# A minibinder against a LysR-type protein from Gammaproteobacteria

The binder covered a stretch of the target that ran from the side of a short helix, across exposed and highly charged strands, to a partly hydrophobic recess lined by loops and helices. The target was an HTH LysR-type domain-containing protein from Gammaproteobacteria, and the binder was a 63-residue minibinder that met it with helix 1, helix 3 and a C-terminal tail.

Target sequence: MANWEGVSEFVAVAETNSFTGAANKLKTSVAQISRRVSALEERLAVKLLHRTTRKVSLTEAGQLYYQQCKNLVEGLELAELAVTQMQAEPKGLLKVTAPVTYGEMNLAPLLHQFIEKYPQVNLDLNLTNQKLDLIEQGVDVAIRLGRLQDSSLIAKRLSSRQLYVCASPAYLDRSGEPHTLSELSHHQCLVGTADYWHFKEQKREKSLRVSGRIKCNSGFALVDAAKRGLGLVQLPDYYVQEALDNGELVEVLTDYRDDREGIWALYPQNRNLSPKVRLLIDFLAENMN

Starting binder: GRDLTTPEFWLLLADYDGSDFEAFKREMLAVIKNNVKDPEQRRKLMEELRKFGEHVKNRDDEF

Predicted starting complex, target first:
């Protein structure tokens, strides 16, 4: 059975960069923090902190030990919350990451409704198209689109999105409408951040590389290019729905439309124990299309 | 015959069914060997196969 004495004190010193900060956080004296960390160092026969500086610093061993222990202390705290707050109102900081455009247009309004419902929850929403390490960054929930890689994270499918291939009527009048995937080699396919377009043919998923005169990492910029007749785009529904509704763009290759990519919530296994995370996942599952 | 074109090869890659990628990769290498004589075109298609392998492994969340 592991001996936990001094572990929480060491983690608190590392996180606050001071014995005084750790003492305040753990509601005890600086002397007790110092004594418990020293006892820990003696038990391990390793120095974890530099003792001679006014500013606390970690040794090389201290940095390694901190990285391992931070997650263990957090896990214990979550287990205790699960037992003591089974019916308690969720509270605290909820850290969420999501893709930029989907996050802004679809996710953020739902998250704002959630924190209206649970006023003791604070939100830290990071909208980025980078795939962050959730454990390293301390993220509670990531929203991801499309197809997931294997991982140790829990993945829950919340909804789906559709990918539409679109062009302006003027482009189609000049260049013809494609009716098969092989015809795309004769068209200007305006490339996004991925070089591959996704299709479903005869119940099979297909990823086809395409090319054209534009590559751009902004879906709305590609919509503008498509409206100007510069080529075809393949984009998620939330980029093109307005242009489709008003006739500025027309969908093509409709028989090949993708089998609805997923919209997923990803979170570490231990986050299931947190009421704020569990209730958020349930809320999103109930309110996403 | 004439060499396999890059767009034709892209269509062949699109037929990957999501299973045993190593077997599919070997099949595609054989297709390049048997259907492309130009060394530069071979190198280009080998690179396309490599990029496709990365795409299948690390498919992005966006468009």
């Amino acid at each position: 059975m592991a001996n936990w004495e001094g572990v929480s004190e060491f983690v608190a010193v590392a996180e606050t960069n001071s014995f005084t900060g750790a003492a305040n956080k753990l509601k005890t004296s600086v002397a007790q923090i110092s004594r418990r960390v020293s006892a820990l160092e003696e038990r391990l026969a390793v120095k974890l902190l530099h003792r001679t500086t006014r500013k606390v610093s970690l040794t090389e061993a201290g940095q390694l030990y901190y990285q391992q222990c931070k997650n263990l202390v957090e896990g214990l705290e979550l287990a205790e919350l699960a037992v003591t707050q089974m019916q308690a109102e969720p509270k605290g900081l909820l850290k969420v990451t999501a893709p930029v455009t989907y996050g802004e247009m679809n996710l953020a309004p739902l998250l704002h409704q959630f924190i209206e419902k649970y006023p003791q929850v604070n939100l830290d929403l990071n909208l980025t198209n980078q795939k962050l390490d959730l454990i390293e960054q301390g993220v509670d929930v990531a929203i991801r689109l499309g197809r997931l890689q294997d991982s140790s994270l829990i993945a829950k499918r919340l909804s789906s999105r559709q990918l539409y291939v679109c062009a302006s009527p003027a482009y189609l009048d000049r260049s013809g409408e494609p009716h098969t995937l092989s015809e795309l080699s004769h068209h200007q396919c305006l490339v996004g951040t991925a070089d591959y377009w996704h299709f479903k043919e005869q119940k099979r998923e297909k990823s086809l590389r395409v090319s054209g005169r534009i590559k751009c990492n902004s879906g709305f910029a590609l919509v503008d290019a498509a409206k100007r007749g510069l080529g075809l785009v393949q984009l998620p529904d939330y980029y093109v729905q307005e242009a489709l509704d008003n006739g500025e763009l027309v969908e093509v290759l409709t028989d090949y439309r993708d089998d609805r990519e997923g919209i997923w919530a990803l979170y570490p296994q231990n986050r299931n124990l947190s009421p704020k995370v569990r209730l958020l996942i349930d809320f999103l599952a109930e309110n996403m299309n | 015959g004439r060499d396999l074109t890059t767009p034709e090869f892209w269509l062949l890659l699109a037929d990957y069914d999501g299973s045993d990628f190593e077997a599919f990769k070997r099949e595609m290498l054989a297709v390049i060997k048997n259907n492309v004589k130009d060394p530069e075109q071979r190198r280009k298609l080998m690179e396309e196969l490599r990029k496709f392998g990365e795409h299948v492994k690390n498919r992005d969340d966006e468009f």

All structures and outcomes here were computed rather than measured, so every statement about binding is a prediction. Each candidate was made from the template, meaning the best design up to that point, and compared with it. Substitutions always refer to the binder.

## 1. F63Y

The binder's last residue, F63, lay in the recess against the target's G192, N217, S218, G219, L222, L235, P236 and Y239, with its backbone hydrogen-bonded to T193 and A194. Tyrosine was predicted to be tolerated, with no real gain, and the template was unchanged.

Y63 hydrogen-bonded to the backbone of G192 and T193 and, through its own backbone, to Y238, while staying against G219, L235 and Y239. Elsewhere, binder R59 lost its hydrogen bond to target H198. New polar contacts may have roughly offset the reduced packing.

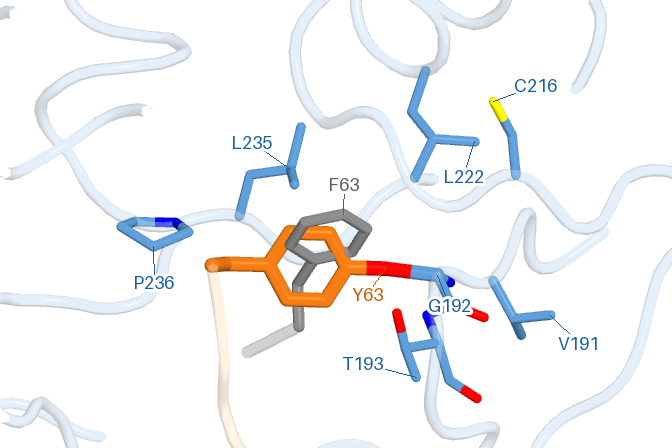
F63Y near target G192, T193, L222 and L235, with the old binder laid onto the new pose, the old side chain in gray, the new one in orange and target residues in blue. Dashes in these pictures mark polar contacts in a single prediction; the text follows the consensus of the predictions, so the two can differ.

## 2. R59E

In the tail, R59 formed salt bridges with target E205 and E261 and both touched and hydrogen-bonded to H198, but it also sat near the positive R147. The charge reversal came out level in the prediction and was not kept.

E59 gave up the salt bridges and rested against R147 and L148 instead. With both charges present on this patch, either sign could plausibly find a partner.

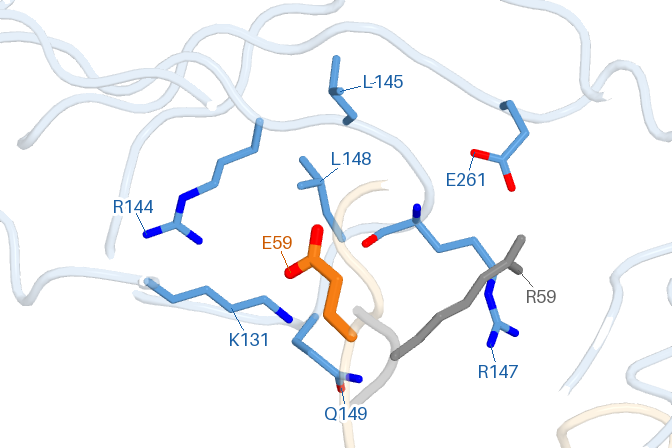
R59E among target R147, L148, Q149 and E261.

## 3. F52V

F52, on helix 3, leaned against target Y196 and made a backbone hydrogen bond to it. Valine was strongly disfavored by the calculation.

The candidate could not be placed reliably on the target. Valine is short and β-branched, so it probably failed to cover the tyrosine ring, and it may also have weakened the helix.

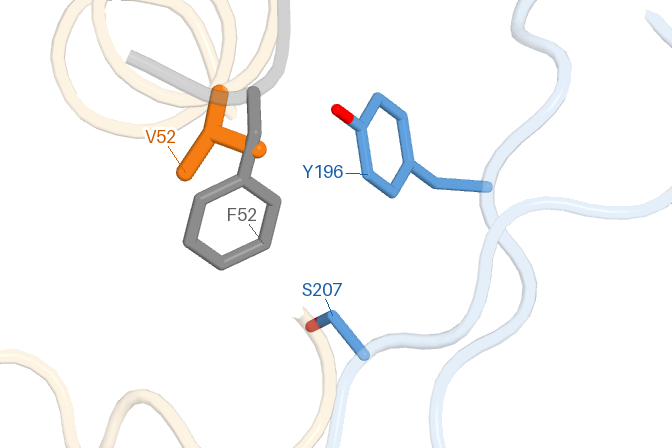
F52V beside target Y196 and S207.

## 4. A14K

The small A14 on helix 1 was tucked against target K206 and L208. With lysine there, the binder was predicted to bind far more weakly.

No dependable binding mode emerged. A long, positive side chain likely lacked room at this close approach and would have neighbored the target's own lysine.

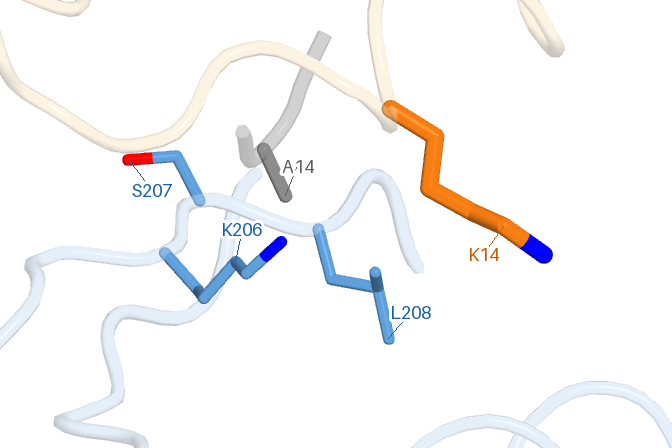
A14K next to target K206, S207 and L208.

## 5. R59D and E62Q

This candidate changed two tail residues: R59, with its salt bridges to target E205 and E261, and E62, which made only a backbone hydrogen bond to R161. The pair came out ahead in the prediction and became the template.

D59 merely grazed K131, R147, Q149 and H198. Q62 settled against P99, N129, K131 and L145 and hydrogen-bonded to the L145 backbone. The rest of the tail adjusted: D61 bonded to the backbone of target A194, and the F63 backbone bonded to R161 and Y238, while F63 lost its backbone bond to the T193 side chain and its contacts with S218 and P236. A neutral amide may suit the partly nonpolar site that Q62 found, but this candidate could not separate the two substitutions.

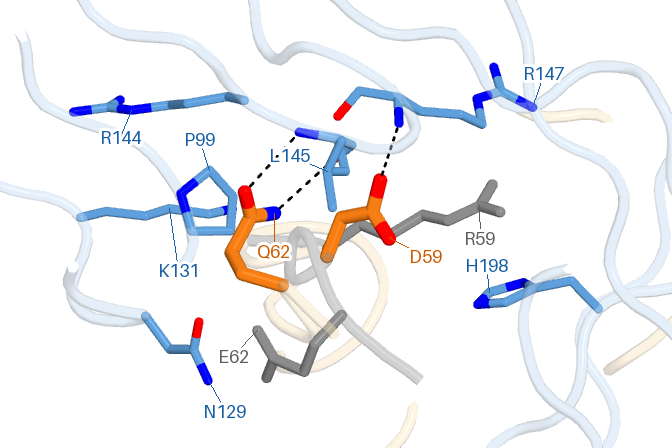
R59D and E62Q with target P99, N129, K131, L145, R147 and H198.

## 6. A14P and Y16W

Binder A14 nestled against target K206 and L208, whereas Y16, in the loop after helix 1, only brushed E205. Together the substitutions were predicted to be severely damaging.

The model gave no trustworthy complex. Proline lacks the amide hydrogen that a helix needs and may have distorted helix 1, though the bulkier tryptophan could also have been responsible.

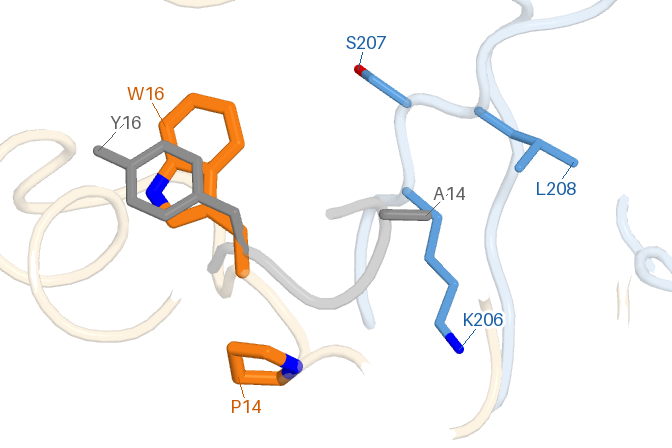
A14P and Y16W near target K206, S207 and L208, with the variant laid onto the earlier design's pose.

## 7. E48V

E48 reached from helix 3 to form a salt bridge with target R209. The valine candidate came out far behind in the prediction.

Its position on the target was uncertain. Valine cannot pair with arginine, and the result suggested that this charge pair helped anchor the helix.

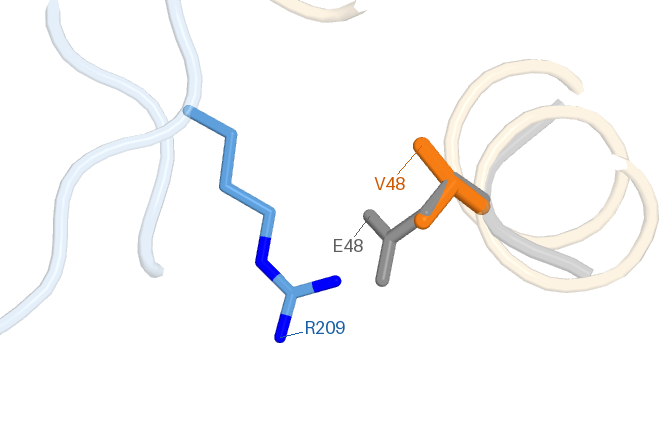
E48V facing target R209, with the variant laid onto the earlier design's pose.

## 8. F52V

Valine was tried at position 52 on the template carrying D59 and Q62, where F52 still lay against target Y196. The calculation again disfavored it heavily.

As before, there was no convincing placement. The revised tail apparently could not compensate for losing the ring.

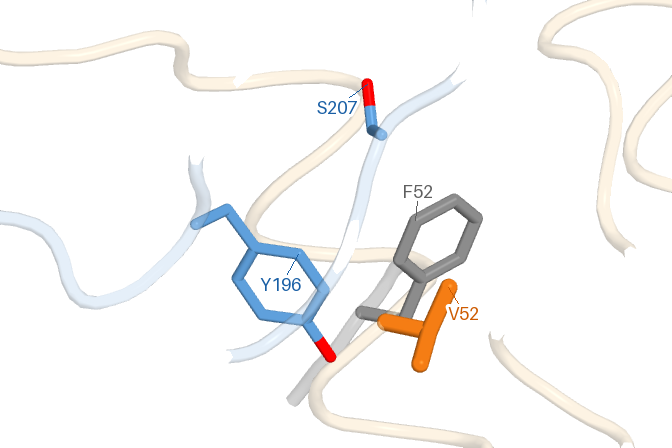
F52V shown with target Y196 and S207.

## 9. F52M

Methionine, a longer and more flexible hydrophobe than valine, replaced the F52 ring that met target Y196. This candidate was predicted to bind more weakly and was set aside.

It did keep a defined pose, but M52 made only glancing contact with Y196, and a new contact between binder D60 and target H198 did not make up the difference. Hydrophobicity alone seemed insufficient, with the flat phenyl ring the better partner for tyrosine.

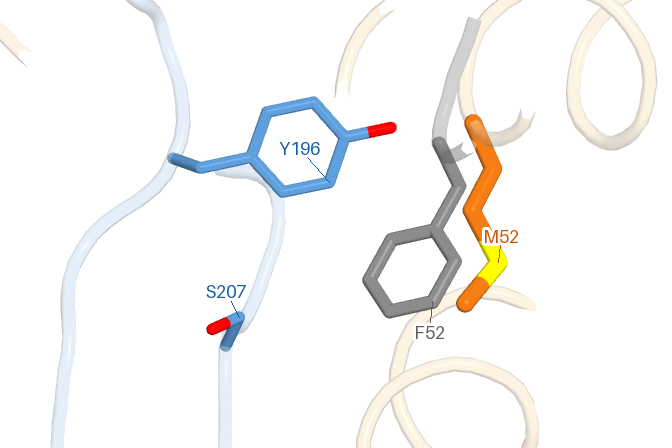
F52M alongside target Y196 and S207.

## 10. A14S

Serine added a hydroxyl to A14, where helix 1 met target K206 and L208. The calculation neither favored nor disfavored it, so the template kept alanine.

S14 preserved both contacts, and binder F63 regained its contact with target S218. Set beside the lysine result, this suggested that small size mattered more here than strict hydrophobicity.

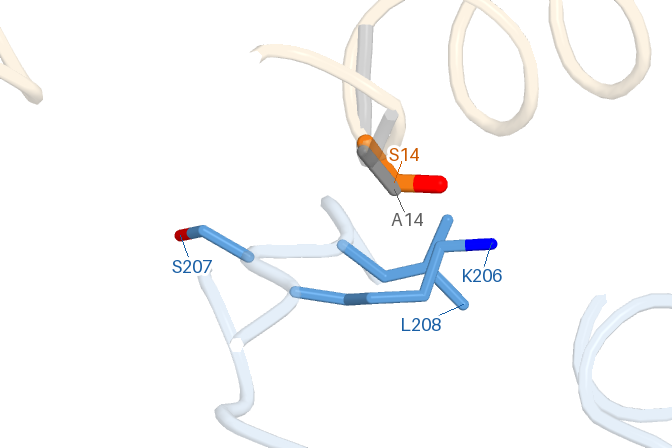
A14S against target K206, S207 and L208.

## 11. E48K and F52W

Both substitutions fell on helix 3, where E48 paired with target R209 and F52 rested on Y196. The combination was predicted to be highly damaging.

No reliable complex was obtained. Lysine would turn an attraction to R209 into repulsion, and tryptophan may have been too large, but neither was tested alone.

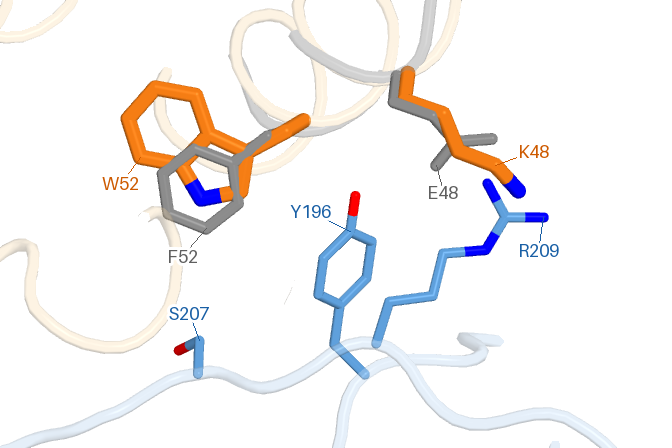
E48K and F52W near target Y196, S207 and R209, with the variant laid onto the earlier design's pose.

## 12. K51Q

K51 on helix 3 held a positive charge close to target R209. Glutamine was predicted to bind about as tightly and was not carried forward.

Q51 replaced the like-charge approach with a hydrogen bond to R209. The lack of a gain suggested that the repulsion had cost little, perhaps because binder E48 was nearby.

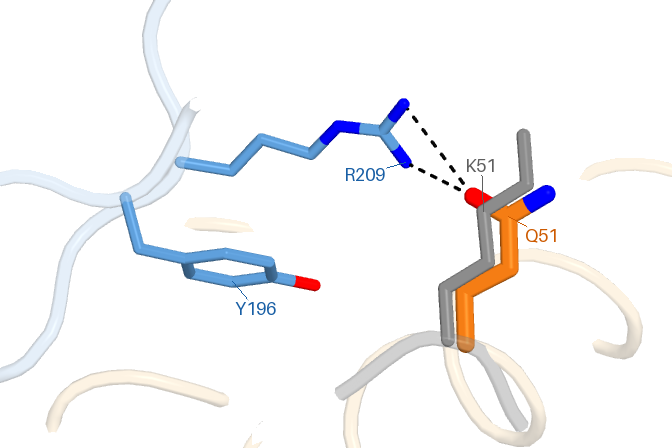
K51Q with target Y196 and R209.

## 13. W10R

W10 on helix 1 lay against the side chain of target R209. Arginine was predicted to be advantageous, and this candidate became the template.

R10 kept the contact with R209, despite their like charges, and added a hydrogen bond to S211. Binder K51 now pressed against R209 and H55 against S207, while D61 exchanged its bond to the A194 backbone for one from its own backbone to R161. Arginine side chains can stack on each other, especially near an acid such as E48, so the added hydrogen bond and closer fit may have outweighed the repulsion.

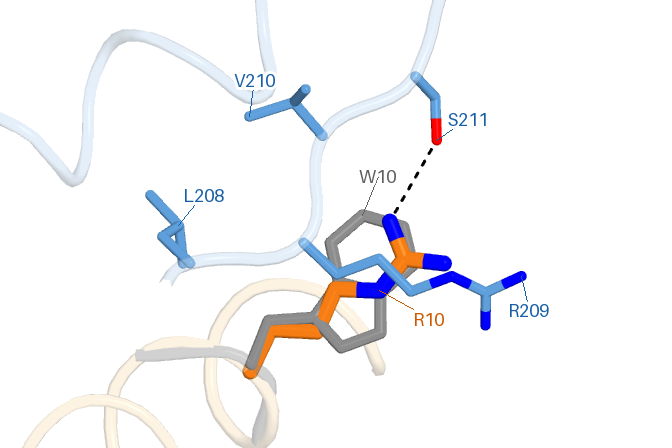
W10R beside target L208, R209, V210 and S211.

## 14. D59R

D59, which only skimmed target R147, Q149 and H198, was returned to the original arginine. The reversion was favored by the calculation and was kept.

R59 lay against R147 and H198 and formed a salt bridge with E261, although it was again near the positive charge of R147. Binder D60 gained a hydrogen bond to target T193, and D61 touched G146 and bonded to the R147 backbone. Since glutamate had earlier matched arginine here, reach may have mattered more than charge, with aspartate too short to engage. The result also pointed to E62Q as the likely source of the gain in candidate 5.

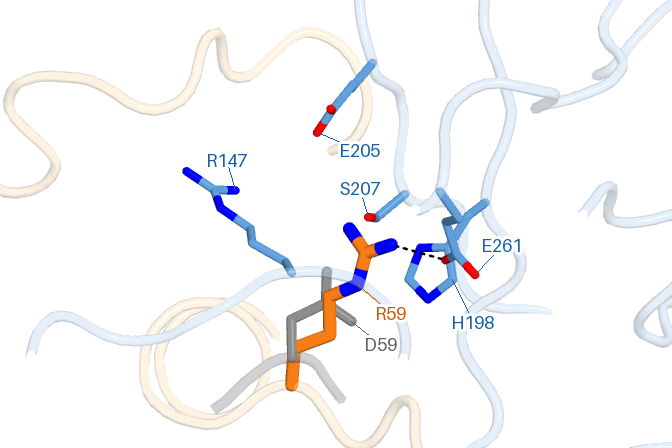
D59R among target R147, H198, E205 and E261.

## The final design

Candidate 14 was the best overall. It differed from the start only by W10R and E62Q, had a confidently modeled interface, and came out far ahead of the start in the prediction.

Final binder: GRDLTTPEFRLLLADYDGSDFEAFKREMLAVIKNNVKDPEQRRKLMEELRKFGEHVKNRDDQF

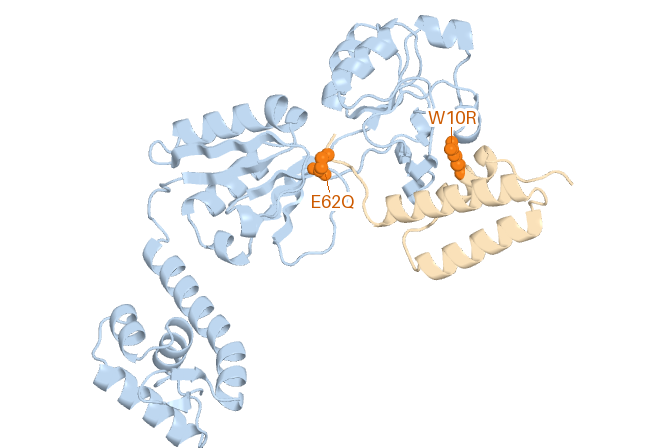
The whole final complex, with the target in pale blue, the binder in pale orange and the side chains that differ from the start as orange spheres.

## What the predictions favored on this target

On helix 3, the predictions favored phenylalanine at binder position 52 against target Y196 and glutamate at 48 against R209, while 51 accepted lysine or glutamine. On helix 1, they favored a small residue at 14 beside L208 and arginine at 10, within reach of S211. Binder P7, L11, D15 and H55 also contributed contacts but were never varied.

In the tail, the favored combination was a long side chain at 59, arginine in the best design, with glutamine at 62 against the target's L145 backbone. An aromatic residue at 63 filled the recess, and phenylalanine and tyrosine fared alike.

The changes to avoid were valine or methionine at 52, lysine at 14 and valine at 48. The pairs A14P with Y16W and E48K with F52W were also strongly disfavored, although the blame within each remained unresolved. Like charges near target R209 or R147 were not in themselves a reason to reject a design.